# Shaping a minibinder against MoaD

The chemical problem at this site was to cover exposed aromatic and aliphatic side chains while accommodating the acidic and basic groups around them. The target was the molybdenum cofactor biosynthesis protein MoaD from Methanotrichaceae, and the 85-residue binder faced it with two helices.

Target sequence: MIIRLKAFARFRDLLGGEMVVELPEGSTVFELLKRLASRSTDLSDQIFDASGKVKDDVNVMVKGRHFESLEGSETVLTDGDEVALFPVVVGG

Starting binder: SREERRDRAILALFRLINRLWKRVKKFRSNKRVRRLFREAERAFKKAIDAAGSDDEEEFRRRERETRRAIKRARRAVAEAERAAQ

Predicted structure:
Amino acid sequence: MIIRLKAFARFRDLLGGEMVVELPEGSTVFELLKRLASRSTDLSDQIFDASGKVKDDVNVMVKGRHFESLEGSETVLTDGDEVALFPVVVGG
Amino acid sequence: SREERRDRAILALFRLINRLWKRVKKFRSNKRVRRLFREAERAFKKAIDAAGSDDEEEFRRRERETRRAIKRARRAVAEAERAAQ
């Protein structure tokens, strides 16, 4: 299946803004993030901590919805889904 | 550049959405809060889509619409928070 990814701020610098990612059917946000992390050590370090958990400053919108309002990193993606990636720490 | 400016604008809107979500999630049973937050999310998606276009006026319109939708949702969650105190 095909995912349309939009990346912002430092993720734009690393990924080039907009791209298409091919994933197996039924892949989750976590699996998308692992695919992105495989592109470089920099991406891996910005997405995952040493224990392999997604970092708190990695935020995702899936079809315009905050992924925490869904199933977080376990949210299942569908063919053609639009995903936006933001490096934002939750303040306050 | 236009791209960098739009990138910063989108990030600023997302920071507002993210902060709002952390408050909204405590009131999932409140239909008005949920509806208005979803409206802010939908407006934000349109702003994200417009950020990739050559239409600067559309992008600015979507940005303003997102800020208005966020304001309405923020007001609703603040009312819910006061009612819960």
């Amino acid at each position: 299946m095909i995912i349309r990814l939009k990346a912002f701020a430092r993720f734009r610098d690393l990924l080039g803004g907009e791209m298409v990612v091919e994933l197996p059917e039924g892949s989750t946000v976590f699996e998308l993030l692992k695919r992105l992390a495989s592109r470089s050590t920099d991406l891996s370090d910005q997405i995952f901590d040493a224990s392999g958990k997604v970092k708190d400053d990695v935020n995702v919108m899936v079809k315009g919805r905050h992924f925490e309002s869904l199933e977080g990193s376990e949210t299942v993606l569908t063919d053609g889904d639009e995903v936006a990636l933001f490096p934002v720490v939750v303040g306050g | 550049s236009r791209e960098e400016r739009r990138d910063r604008a989108i990030l600023a809107l997302f920071r507002l959405i993210n902060r709002l979500w952390k408050r909204v999630k405590k009131f999932r049973s409140n239909k008005r809060v949920r509806r208005l937050f979803r409206e802010a999310e939908r407006a934000f998606k349109k702003a994200i889509d417009a950020a990739g276009s050559d239409d600067e006026e559309e992008f600015r319109r979507r940005e303003r619409e997102t800020r208005r939708a966020i304001k309405r949702a923020r007001r609703a969650v603040a009312e819910a928070e006061r009612a819960a105190q």

All structures and outcomes here were computed predictions, and none was measured in an assay. Each variant was built on the current lead, initially the starting binder.

## I10N and I48L

Binder I10, on helix 1, lay against target F8 and F86, while I48, on helix 2, touched F8. Set against the current lead, the double variant was predicted to bind far more weakly. It had no reliable placement on the target. A polar asparagine probably suited the aromatic patch poorly, but leucine's different shape could also have contributed.

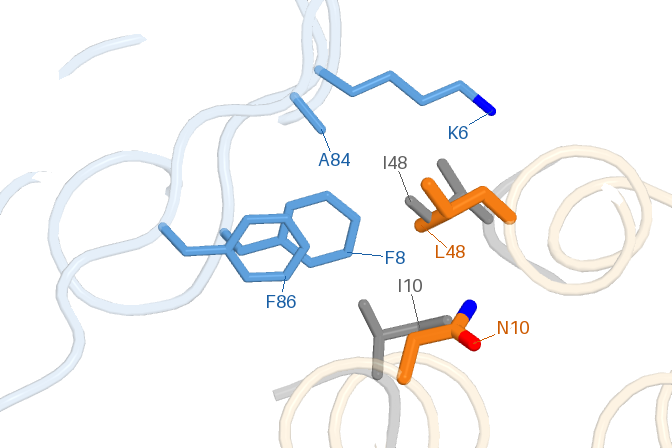
I10N and I48L near target K6, F8, A84 and F86, with old side chains gray, new ones orange and target residues blue. These views use one predicted model apiece and draw its polar contacts as dashes; the discussion ignores those that don't recur across predictions.

## D49R

Binder D49, on helix 2, formed a salt bridge with target K6 and sat near the acidic E82. The predicted outcome of D49R was a large loss of binding. No dependable pose emerged, plausibly because arginine replaced attraction to K6 with repulsion.

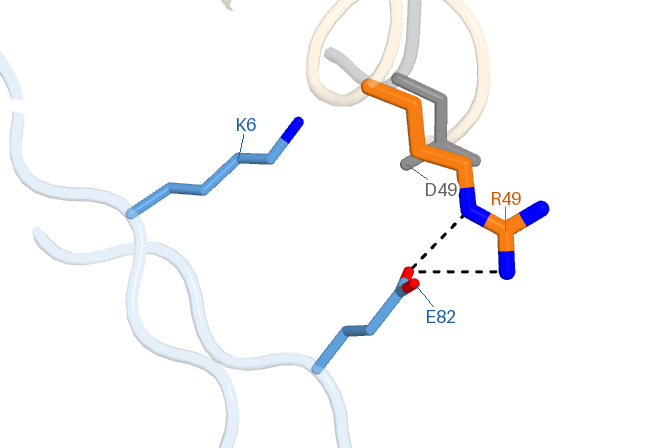
D49R beside target K6 and E82.

## D49Q

This replacement put a neutral amide at the same position between target K6 and E82. With D49Q in the binder, predicted affinity fell sharply. The complex was again uncertain, suggesting that keeping the K6 salt bridge mattered more than relieving repulsion from E82.

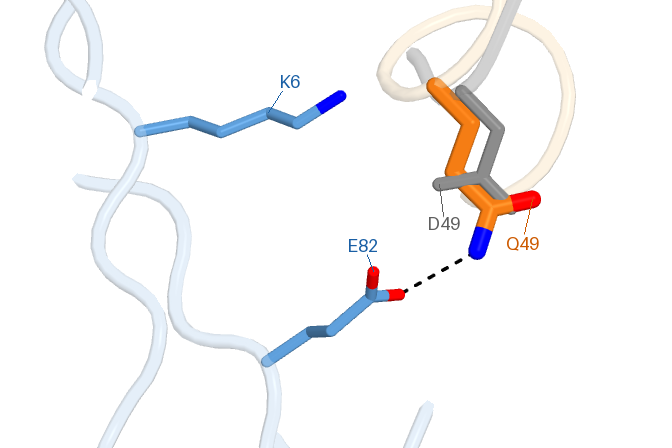
D49Q beside target K6 and E82.

## E4D

Binder E4, early in helix 1, had no consistent target contact. Under E4D, computed affinity hardly moved. The shorter acid found no steady partner either, and the current lead stayed.

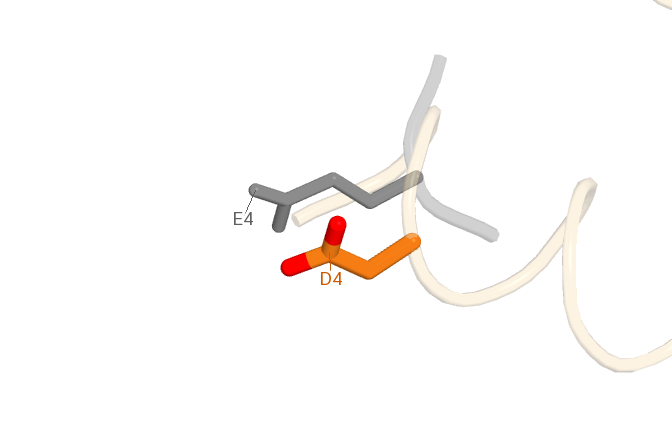
E4D, with no target residue close enough to draw.

## F14Y

Binder F14, on helix 1, nestled among target N59, M61, H66, F86 and V88. Compared with the current lead, F14Y showed inferior predicted binding. Tyrosine hydrogen-bonded to N59 and still touched F86, but lost M61, H66 and V88. Its hydroxyl may have been awkward to accommodate in this partly nonpolar pocket.

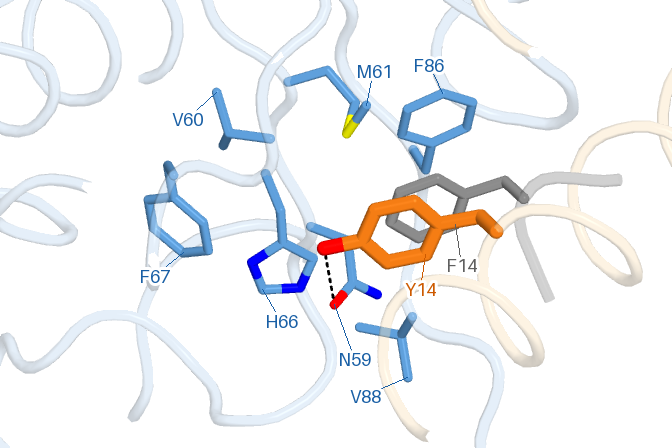
F14Y among target N59, M61, H66, F86 and V88.

## R38E

Binder R38, on helix 2, rested against target R65 despite their like charges. R38E resulted in a loss of predicted binding. Glutamate made no lasting target contact, and elsewhere binder W21 lost its hydrogen bond to target E68. Arginines can stack, so the original contact may have been worth its electrostatic cost.

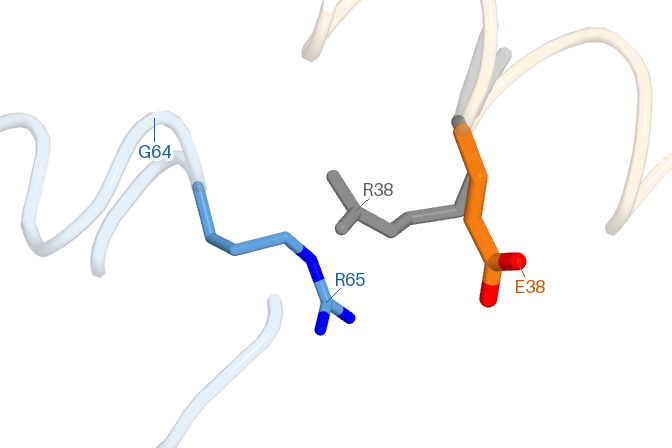
R38E near target G64 and R65.

## K22H and D49E

Binder K22, on helix 1, formed a salt bridge with target E68, as D49 did with target K6. When both replacements went in, predicted affinity dropped steeply. The model could not place the binder with confidence. Glutamate kept the charge at 49 but may have been too long, although histidine could equally have been responsible.

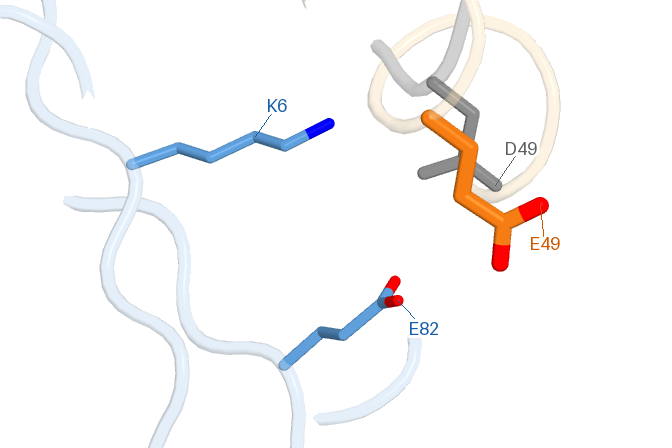
D49E beside target K6 and E82.

## K22Q

Here only binder K22, the partner of target E68, was replaced. Under K22Q, modelled affinity moved upward. Glutamine merely grazed E68, so the salt bridge was evidently dispensable, though the contacts did not explain the gain. This variant became the current lead.

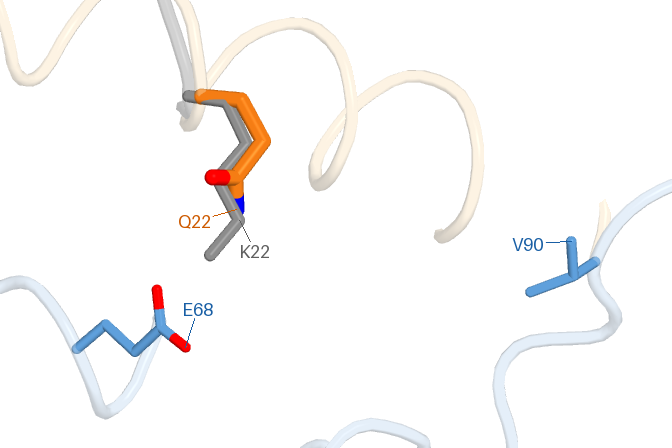
K22Q near target E68 and V90.

## E4D and K45Q

Binder E4 still lacked a steady partner, while K45, on helix 2, touched target K63 and G64 and formed a salt bridge with E82. Against the current lead, this variant's predicted binding was superior.

D4 now formed a salt bridge with target R12, and Q45 retained the G64 contact. Binder R38 gained a hydrogen bond to the G64 backbone, and I48 reached target M61 and A84. Removing a positive charge near K63 may have helped. E4D alone had made little difference earlier, but its new salt bridge left the credit unresolved. Both replacements were carried forward.

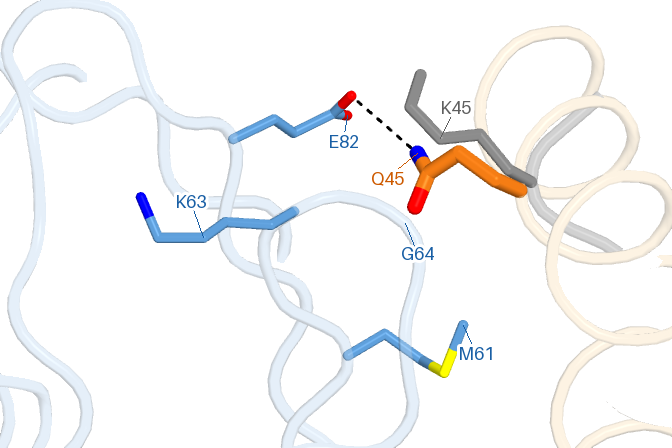
K45Q near target M61, K63, G64 and E82.

## E41T

Binder E41, on helix 2, lay along target R65 and hydrogen-bonded to the H66 backbone. The computed outcome of E41T was a severe loss of binding. Threonine bonded to the G64 backbone instead, while binder R38 lost its own bond there. The short, neutral side chain probably could not reproduce glutamate's reach to H66.

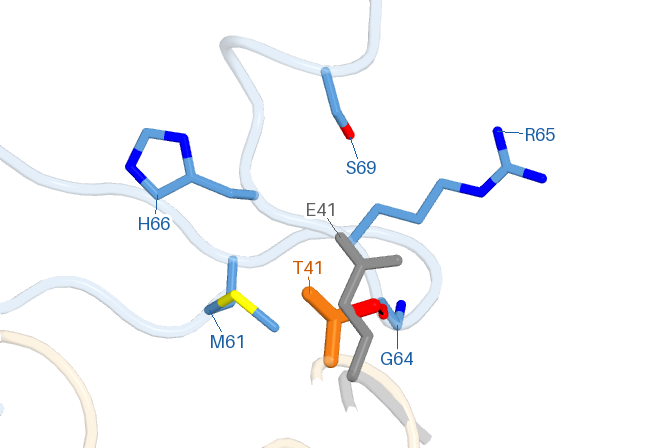
E41T near target G64, R65 and H66.

## D7R

Binder D7, on helix 1, touched target F8, hydrogen-bonded to the A9 backbone and formed a salt bridge with R12. Introducing D7R made predicted affinity plunge. No trustworthy pose remained. Arginine likely disrupted the backbone bond while bringing positive charge toward R12.

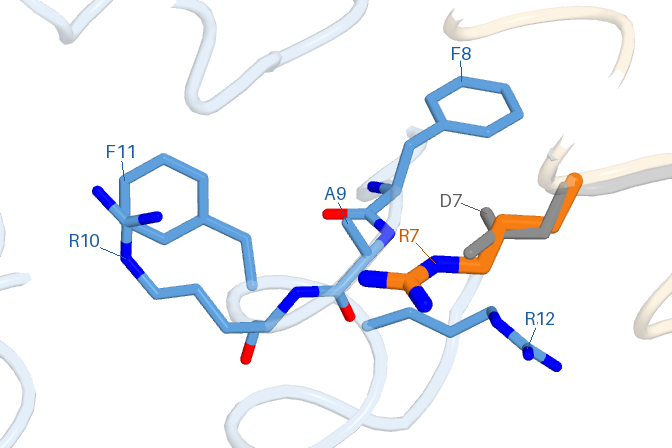
D7R laid onto the earlier design's pose, near target F8, A9 and R12.

## L11V

In the current lead, binder L11 on helix 1 contacted target A9. With L11V, expected affinity moved up. Valine only brushed F8, A9 and V88. Elsewhere, binder D7 lost its R12 salt bridge and I48 lost contact with F8 and A84. A smaller side chain may have eased crowding, but the contacts offered no clear explanation. This variant became the current lead.

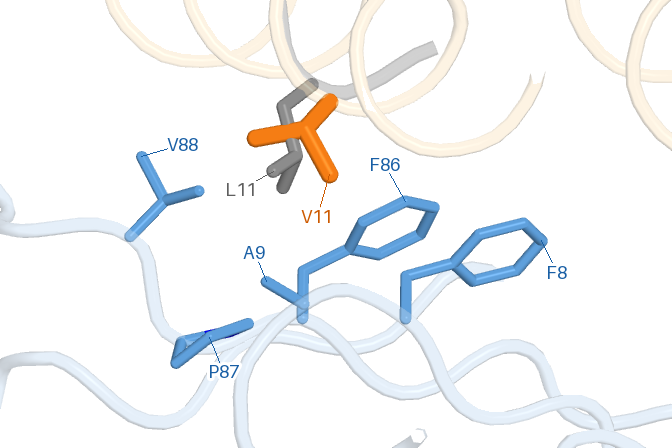
L11V near target F8, A9, F86 and V88.

## E41S

Binder E41 now formed a salt bridge with target R65 alongside its H66 backbone bond. Measured against the current lead in the model, E41S bound far less well. Its placement was unreliable. Like threonine, serine lacked both length and negative charge, so either or both could have mattered.

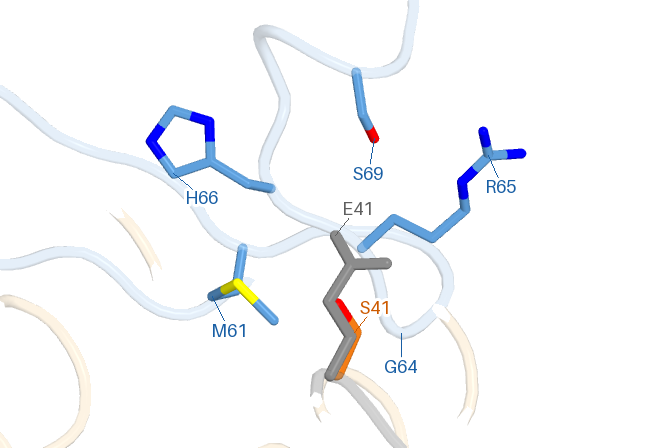
E41S near target G64, R65 and H66.

## R38Q and I48V

Binder R38 touched target R65 and hydrogen-bonded to the G64 backbone, while I48 leaned on M61. Together these replacements produced a predicted loss of binding. Q38 kept the R65 contact but not the backbone bond, although binder Q45 gained one to G64. V48 left M61 and only skimmed K6, F8 and E82. Shortening either side chain could have caused the decline.

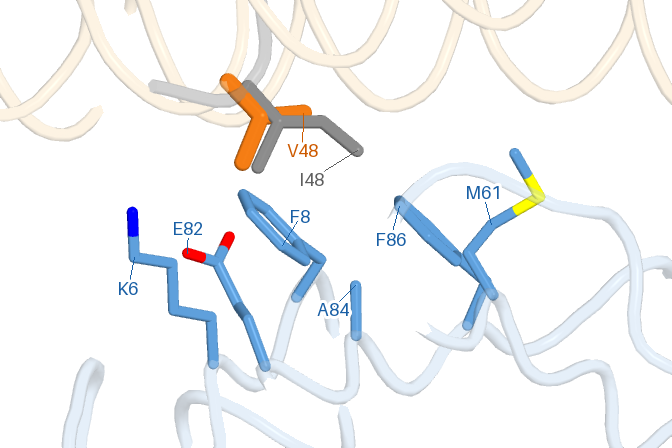
I48V near target K6, F8, M61 and E82.

## N18H and R42L

Binder N18, on helix 1, hydrogen-bonded to target H66, and R42, on helix 2, scarcely reached G64. When both were replaced, predicted affinity held about level. H18 preserved the hydrogen bond and added contact with V88 and V90, while L42 remained peripheral. Those additions brought no evident net benefit, and the current lead stayed.

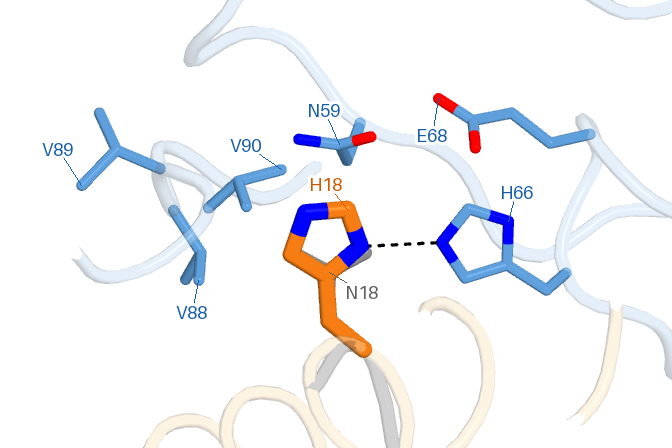
N18H near target H66, V88 and V90.

## F14Y on the updated lead

Binder F14 still occupied the pocket of target N59, M61, H66, F86 and V88. Under F14Y, modelled affinity moved downward. This time tyrosine kept all those neighbors and hydrogen-bonded to N59 and H66, so lost contacts could not explain both tyrosine results. The cost of stripping water from the hydroxyl may have outweighed its hydrogen bonds in each case.

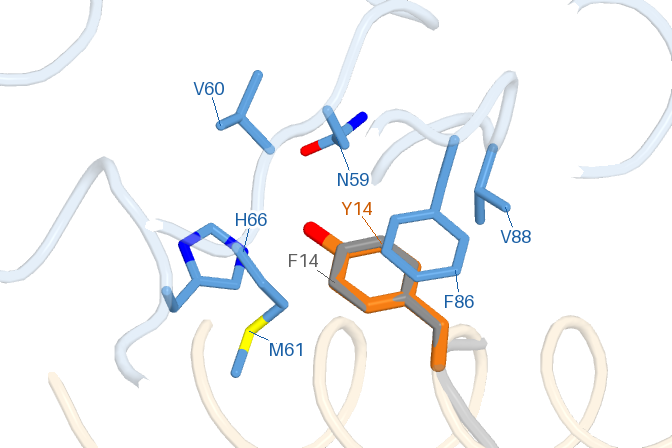
F14Y among target N59, M61, H66, F86 and V88.

## What MoaD wants from a binder

The best design carried E4D, L11V, K22Q and K45Q, and was predicted to bind far better than the start, with a confidently modelled interface.

Final binder: SREDRRDRAIVALFRLINRLWQRVKKFRSNKRVRRLFREAERAFQKAIDAAGSDDEEEFRRRERETRRAIKRARRAVAEAERAAQ

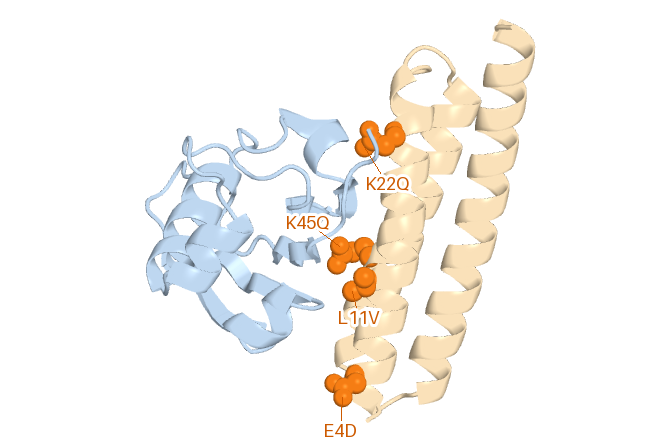
The final complex, with target pale blue, binder pale orange and side chains differing from the start as orange spheres.

The predictions favored a nonpolar center: binder F14 in the pocket around target M61 and F86, I10 against F8 and F86, and I48 against M61, though the isoleucines were only changed in paired replacements. Binder F44 also covered M61 and F86, and W21 met H66, E68 and S69, but neither was varied.

Around that center, they favored binder acids: D7 at the target A9 backbone and R12, E41 at R65 and the H66 backbone, and D49 at K6. Binder R38 was worth keeping beside target R65 despite their matching charges. The smaller valine was preferred at binder position 11 and neutral glutamine at 22, while D4 and Q45 helped as a pair.

The predictions argued against arginine at binder position 7, losing the acid at 49, short neutral side chains at 41, glutamate at 38 and tyrosine at 14. An extra hydrogen bond or an apparently better charge match did not guarantee stronger predicted binding.